Mutations in a nanobody against an AraC family regulator

The target is an AraC family transcriptional regulator from Clostridium perfringens, possibly a single domain of it: MVREIINYLKENYKEEISIDHICNHVAFSKYYTCRTFKKVTGQTILDYINHIRCINARNLILYNGYTISESAYKSGFNNLSYFSKTYKKYMGLLPSEEKNT

The starting nanobody and initial reference, numbered sequentially like the target, is: QVQLQESGGGLVQAGGSLRVSCAASGRTFGSFAMAWFRQAPGKEREFLAAMILFVFEQYGDSVRGRFTISRDYAKNSVDLQLDGLRPEDTAVYYCAASRGPILRLKPSEFDYWGQGTQVTVSS

The two are predicted to dock like this:
């Protein structure tokens, strides 16, 4: 189950994702899916998605020449304030600080 | 506590292939990243490849297109397929794992290390 969820996220993180779609994909209840995923990975499904999105955005900023705004939207974020806050949470610095270090 | 054990090293002729494997035990399942480095005598450890969040593969420039990292969830292992080997690939190959985010893929960002496996490529 957890491998199937991670594979689903790998293919879909740039798009809008719902917990209901993930549960239908793996054919388990919402409660069991969320509980098992957190138990195995140490993170909620939402946290894992945001983490993946932040890694993708970092690669776009540092290695692919995209702006911070372009990188956020191409990674599946739809709000720049939320992106910046989430990015600092997982990457340890703001997106604007990446090229200054 | 986490323990990493490399295997699959050995002697191979130039142009040949090897597969090195990193078995993890303990609490590494769910690690942010697992990576391979190598160190030749008198040189610094060189980044080769990483598997980040089991989603992203990243490769060092010197090995891009020749080495392939893969994850075996059932065995809790991370493998590196070494193809097109050259004498300059001779080194001790190390597996590493992190508990936290990886910013620059530097050795200092990895919390756990294996003891290494020797790969020797003859001309």
């Amino acid at each position: 189950m957890v491998r199937e969820i991670i594979n689903y996220l790998k293919e879909n993180y740039k798009e809008e994702i719902s917990i209901d779609h993930i549960c239908n994909h793996v054919a388990f209840s919402k409660y069991y899916t969320c509980r098992t995923f957190k138990k195995v990975t140490g993170q909620t499904i939402l946290d894992y998605i945001n983490h993946i999105r932040c890694i993708n955005a970092r690669n776009l900023i540092l290695y692919n020449g995209y702006t911070i705004s372009e990188s956020a939207y191409k990674s599946g974020f739809n709000n720049l304030s939320y992106f910046s806050k989430t990015y600092k949470k997982y990457m340890g610095l703001l997106p604007s600080e990446e090229k200054n270090t | 506590q986490v323990q990493l054990q490399e295997s699959g090293g050995g002697l191979v002729q130039a142009g040949g292939s090897l597969r090195v494997s990193c078995a993890a035990s303990g609490r590494t399942f769910g690690s942010f990243a697992m990576a391979w480095f190598r160190q030749a005598p008198g040189k610094e450890r060189e980044f080769l490849a990483a598997m980040i969040l089991f989603v992203f593969e990243q490769y060092g420039d010197s090995v891009r297109g020749r080495f392939t990292i893969s994850r075996d969830y059932a065995k809790n292992s991370v493998d590196l397929q070494l193809d097109g080997l050259r004498p300059e690939d001779t080194a001790v190959y190390y597996c590493a794992a992190s508990r936290g985010p990886i910013l620059r893929l530097k050795p200092s960002e990895f919390d756990y290390w294996g003891q290494g496996t020797q790969v020797t490529v003859s001309s």

All structures and binding effects described here are computed, not measured.

The first variant puts tyrosine in place of Phe56, in the nanobody's CDR2. The predicted outcome for binding is a large decline. Phe56 rests against the target's Ile52, Ile55 and Asn56, whereas the variant has no reliable pose. Since tyrosine adds only a hydroxyl, this largely nonpolar site may lack room or a partner for it. The reference stays.

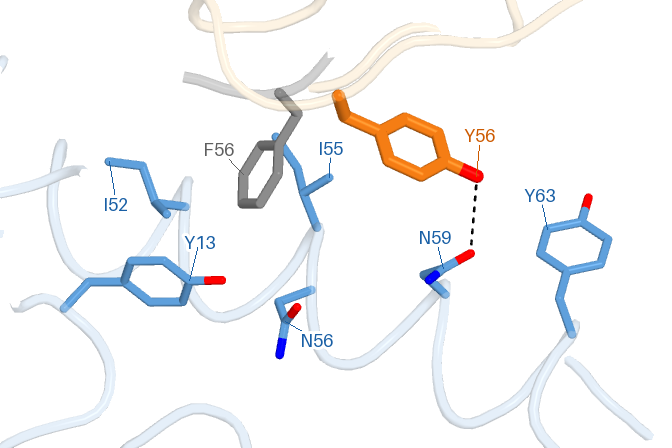
Tyrosine in place of Phe56 near the target's Ile52, Ile55 and Asn56, with the old side chain gray, the new one orange and target residues blue. Each close-up shows one of several predicted models, with close polar atoms joined by dashes; the text goes by what most predictions agree on, which may be fewer bonds.

For tryptophan in place of Ile52 and isoleucine in place of Leu53, both in CDR2, the model expects binding to fall sharply. The nanobody's Ile52 only grazes the target's Ile55, but Leu53 nestles among the target's Tyr48, His51, Ile52 and Ile55, and its backbone hydrogen-bonds to Tyr48. The variant cannot be placed with confidence and is dropped. Either the added bulk or the altered branching could be responsible.

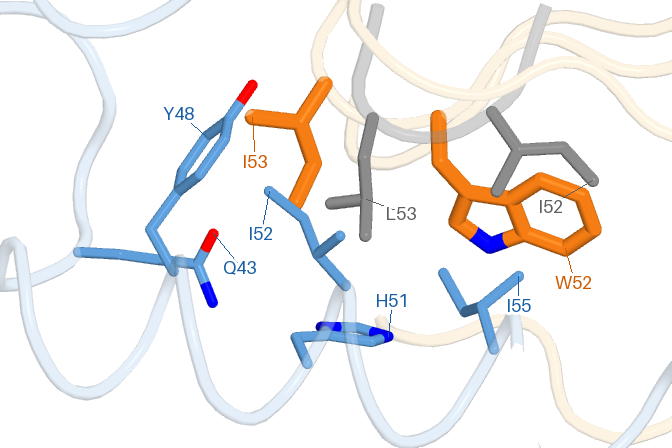
Tryptophan in place of Ile52 and isoleucine in place of Leu53, with the target's Tyr48, His51, Ile52 and Ile55.

Aspartate in place of Phe32, in CDR1, together with asparagine in place of Phe56, seems to hurt predicted binding badly. Phe32 covers the target's His51 and Ile55, adjoining the patch under Phe56. No dependable pose remains, plausibly because small polar groups cannot replace rings on a hydrophobic surface. Neither mutation is kept.

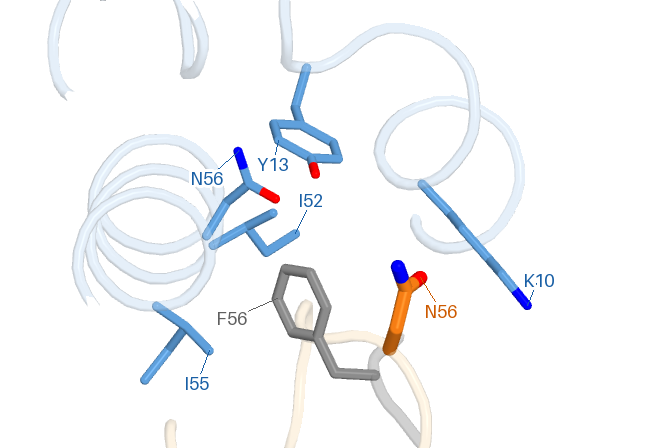
Asparagine in place of Phe56, laid onto the reference's pose, with the target's Ile52, Ile55 and Asn56.

What leucine in place of Phe29, in CDR1, and tryptophan in place of Ile52 produce is much weaker predicted binding. Phe29 leans on the target's Val40 in the reference, which is retained, while the variant's placement is uncertain. Tryptophan at 52 now figures in two declines and may be too large, but it has not been tested alone.

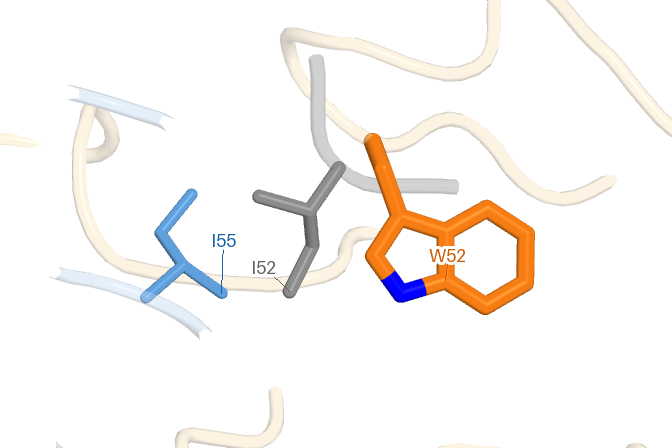
Tryptophan in place of the nanobody's Ile52, beside the target's Ile55.

Under lysine in place of Phe54, in CDR2, computed affinity goes down steeply. Phe54 merely brushes the target's Ile6 and Tyr48, yet the variant finds no convincing pose. Such light contact hardly explains the loss, though a charge may be unwelcome there, or the ring may support the loop. Phe54 stays.

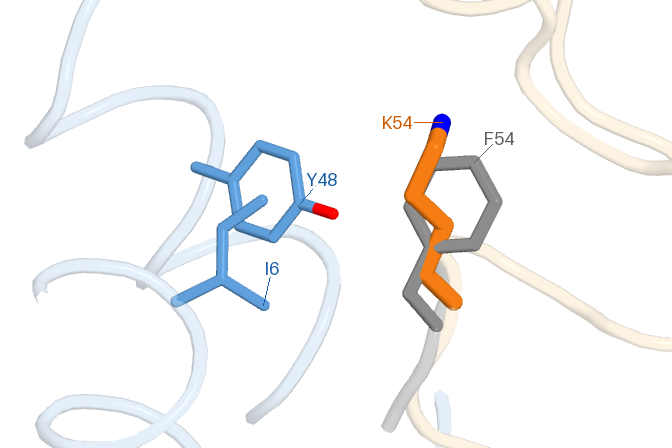
Lysine in place of Phe54, with the target's Ile6 and Tyr48.

A variant with serine in place of Val55 and phenylalanine in place of Gln58, both in CDR2, is predicted to underperform the reference by far. Val55 lies against the target's Lys10 and Ile52, while Gln58 scarcely reaches the target's Asn59. The variant yields no trustworthy pose and is set aside. Loss of valine's nonpolar packing is a plausible cause, though the mutations are not separated.

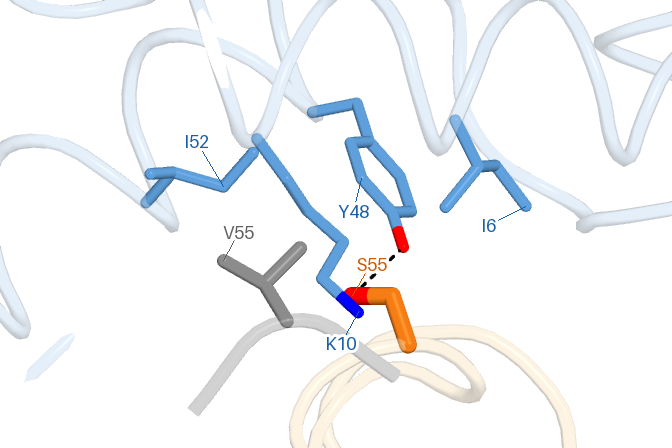
Serine in place of Val55, with the target's Ile6, Lys10, Tyr48 and Ile52.

The next variant has glutamate in place of Leu103, in CDR3. The predicted outcome for binding is a decline. Leu103 touches the target's Met91, and its backbone hydrogen-bonds to the target's Arg58. Glutamate might in principle pair with that arginine, but no secure pose emerges, which suggests that the site prefers a nonpolar side chain. The reference is unchanged.

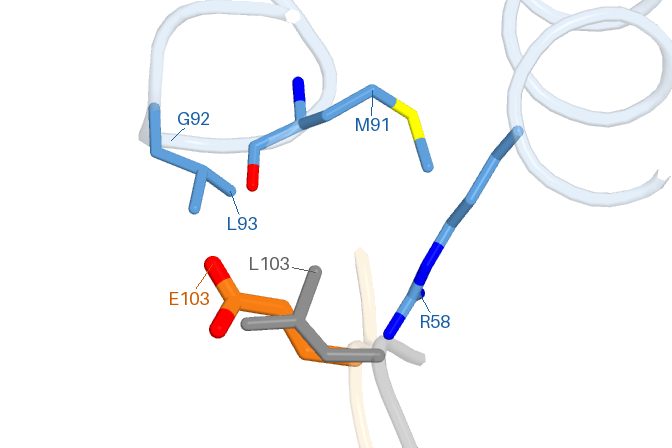
Glutamate in place of Leu103, with the target's Arg58 and Met91.

For tyrosine in place of Phe29 and leucine in place of Ile52, the model expects binding to rise. Where Phe29 meets only the target's Val40, Tyr29 also reaches Val2 and Ile6, and Leu52 turns a glancing contact with the target's Ile55 into proper packing. Both mutations cover more hydrophobic surface, so either may contribute. This variant becomes the reference.

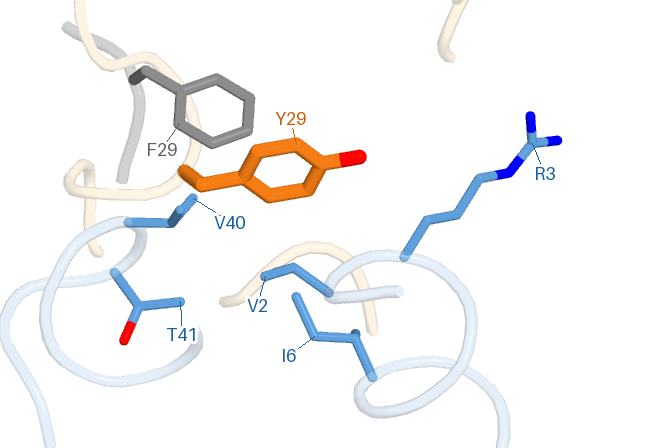
Tyrosine in place of Phe29, with the target's Val2, Arg3, Ile6 and Val40.

Aspartate in place of Tyr29, combined with valine in place of Leu103, seems to hurt predicted binding greatly. Asp29 keeps the target's Val40 but loses Val2 and Ile6. Val103 preserves the backbone bond to the target's Arg58 and adds contact with Met91. The visible loss is thus at 29, where a short, charged group suits nonpolar neighbours poorly, although valine cannot be cleared. The pair is discarded.

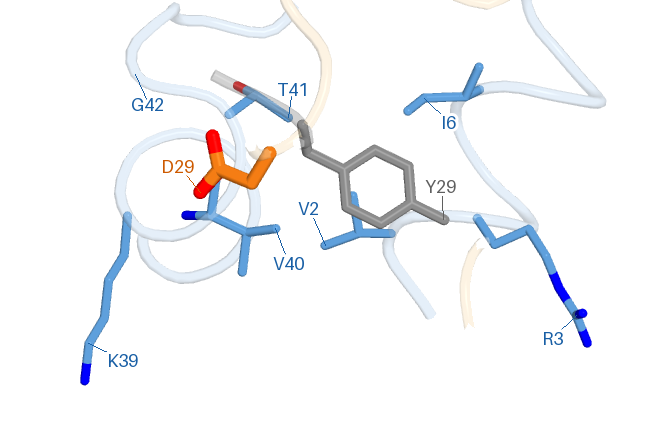
Aspartate in place of Tyr29, with the target's Val2, Ile6 and Val40.

What aspartate in place of Pro101 and tyrosine in place of Arg104 produce, both in CDR3, is far weaker modelled binding. Pro101 sits against the target's Tyr90, and Arg104 forms a salt bridge with the target's Glu98, despite the like charge of its Arg58 nearby. The variant has no reliable pose and is not kept. Losing the charge pair, or proline's packing and rigidity, could account for this.

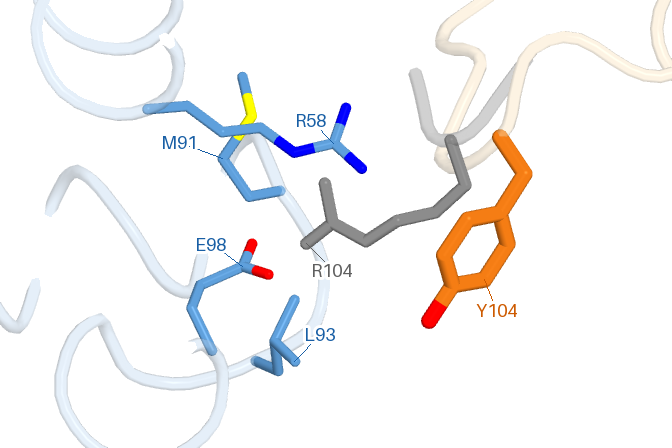
Tyrosine in place of Arg104, with the target's Arg58, Met91 and Glu98.

Under tryptophan in place of Phe54, predicted affinity goes up. The larger ring settles against the target's Ile6, which phenylalanine only skims. Taken with the lysine result, this suggests that the position favors a broad hydrophobic side chain. Trp54 joins Tyr29 and Leu52 in the new reference.

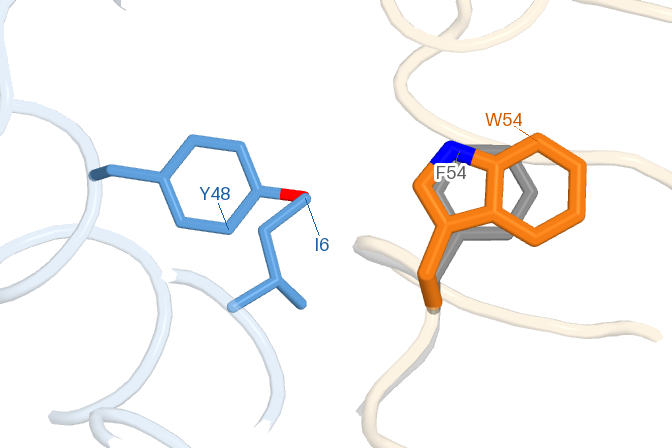
Tryptophan in place of Phe54, with the target's Ile6 and Tyr48.

The variant with tryptophan in place of Leu53 is expected to bind far less well than the reference. Leucine fits among the target's Tyr48, His51, Ile52 and Ile55, whereas tryptophan leaves the pose uncertain. With the earlier isoleucine variant, this points to a site selective for shape as well as hydrophobicity. Leu53 remains.

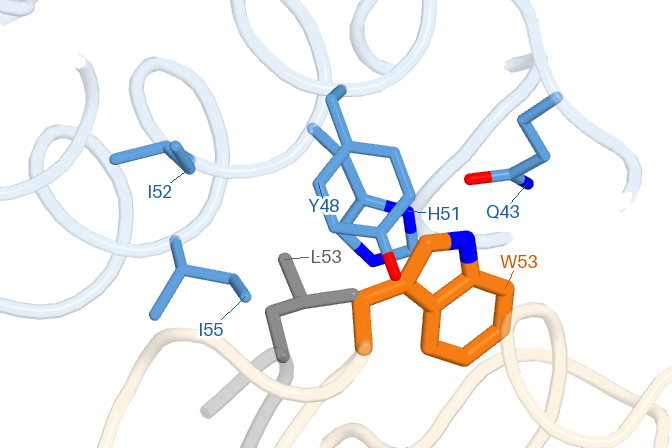
Tryptophan in place of Leu53, with the target's Tyr48, His51, Ile52 and Ile55.

Another variant carries serine in place of both Gly100 and Ile102, in CDR3. The predicted outcome for binding is an improvement. Neither original residue has a lasting target contact, nor does Ser100. Ser102, however, lies against the target's Met91 and makes backbone hydrogen bonds to its Arg58 and the main chain of Tyr90. The nanobody's Leu103 gains the target's Ile55, while Leu52 and Leu53 lose it. The loop appears to seat more closely, an effect either serine might promote, and both are carried forward.

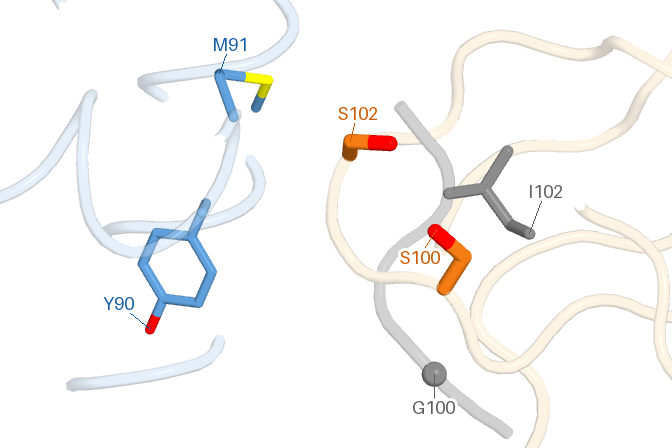
Serine in place of Gly100 and Ile102, with the target's Tyr90 and Met91.

For threonine in place of Val55, the model expects binding to fall steeply. Thr55 keeps the target's Lys10, now with a hydrogen bond, but exchanges the target's Ile52 for Ile6. Elsewhere, the nanobody's Leu52 and Leu53 regain the target's Ile55, and Phe56 leaves it and gains Lys10. Tyr29 loses contact with the target's Arg3, and Arg27 loses its bond to the target's Lys39 backbone. As with serine, a hydroxyl here seems a poor exchange for nonpolar packing. Val55 is retained.

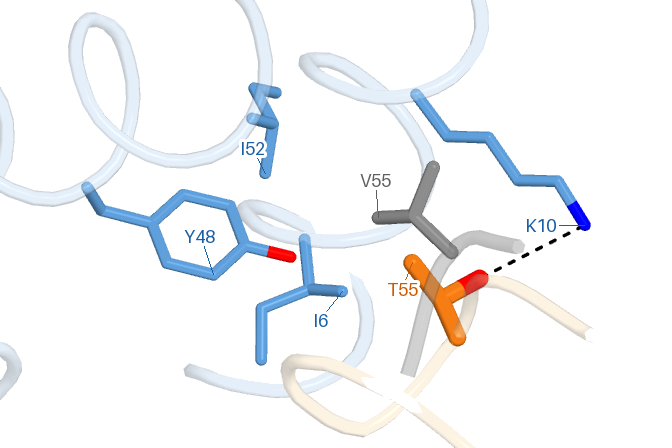
Threonine in place of Val55, with the target's Ile6, Lys10 and Ile52.

Leucine in place of Phe56, along with tyrosine in place of Ser102, seems to hurt computed binding severely. Leu56 keeps the ring's target neighbours, Tyr13, Ile52, Ile55 and Asn56. Tyr102 touches the target's Met91 and Gly92 but lacks the backbone bonds to Arg58 and Tyr90. The nanobody's Arg104 also loses its bond to the Met91 backbone, and Tyr29 loses the target's Val2. Renewed packing of Leu52 and Leu53 against the target's Ile55, and a bond from Gln58 to the target's Asn59, evidently do not compensate. Bulk at 102 may unseat CDR3, though Leu56 could share responsibility. The reference stands.

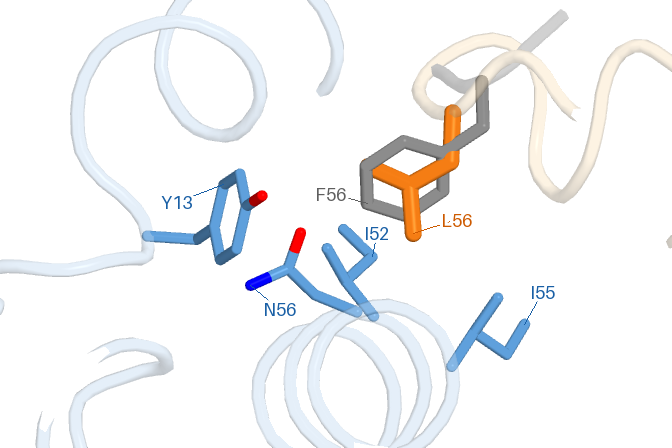
Leucine in place of Phe56, with the target's Tyr13, Ile52, Ile55 and Asn56.

What phenylalanine in place of Trp54 and asparagine in place of Phe56 produce is much weaker predicted binding. In this reference, Trp54 only brushes the target's Ile6 and Tyr48, while Phe56 spans the patch from the target's Tyr13 to its Asn56. No dependable pose results, and the variant is dropped. Since earlier references hold a pose with Phe54, Asn56 is the likelier cause.

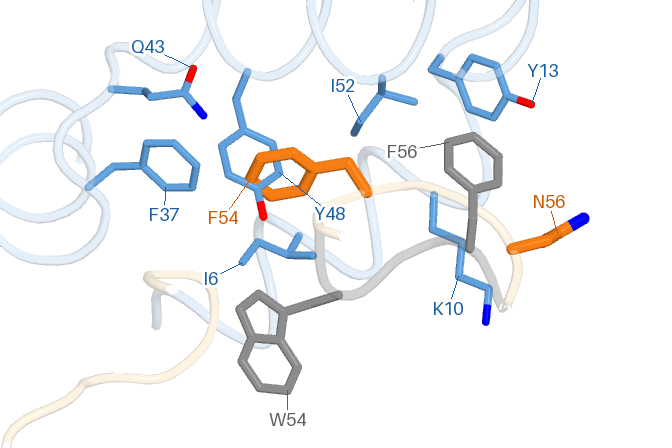
Phenylalanine in place of Trp54 and asparagine in place of Phe56, laid onto the reference's pose, with the target's Ile6, Tyr13, Tyr48 and Ile52.

The best design overall carries Tyr29, Leu52, Trp54, Ser100 and Ser102. It has a confidently modelled interface and is predicted to bind far better than the starting nanobody: QVQLQESGGGLVQAGGSLRVSCAASGRTYGSFAMAWFRQAPGKEREFLAAMLLWVFEQYGDSVRGRFTISRDYAKNSVDLQLDGLRPEDTAVYYCAASRSPSLRLKPSEFDYWGQGTQVTVSS

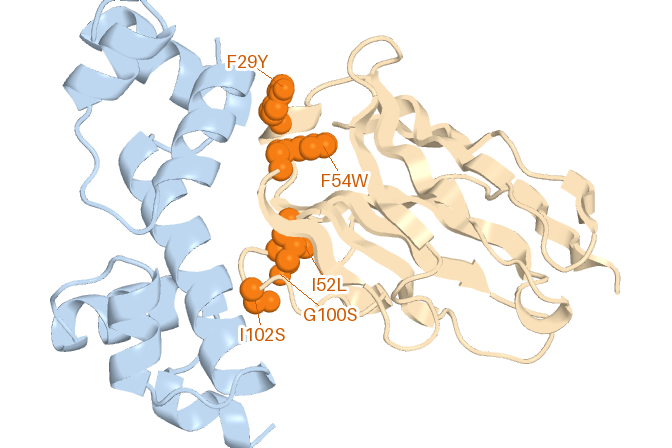
The final complex, with the target pale blue, the nanobody pale orange and side chains that differ from the start as orange spheres.

The predictions favor a binder that covers the target's hydrophobic helical surface with closely fitted side chains. In CDR2, this means leucine at 53 against the target's Tyr48, His51 and Ile52, valine at 55 against its Lys10 and Ile52, and phenylalanine at 56 against its Tyr13, Ile52, Ile55 and Asn56. Tryptophan is preferred at 54, although its contact is light. In CDR1, the favored design has rings at 29, against the target's Val2, Arg3, Ile6 and Val40, and at 32, against its Gln43 and His51. Arg27 bonds to the target's Lys39 backbone, and framework Tyr73 lies against the target's Arg3.

In CDR3, the predictions favor backbone hydrogen bonds to the target's His51, Arg58 and Tyr90, made by Pro101, a small residue at 102 and a nonpolar one at 103, with Arg104 pairing with the target's Glu98. They disfavor charge at 54 or 103, a hydroxyl at 55 or 56, and tryptophan at 53. Less certainly, since these mutations appear only in pairs, they also disfavor aspartate at 29, 32 or 101 and large rings at 52 or 102.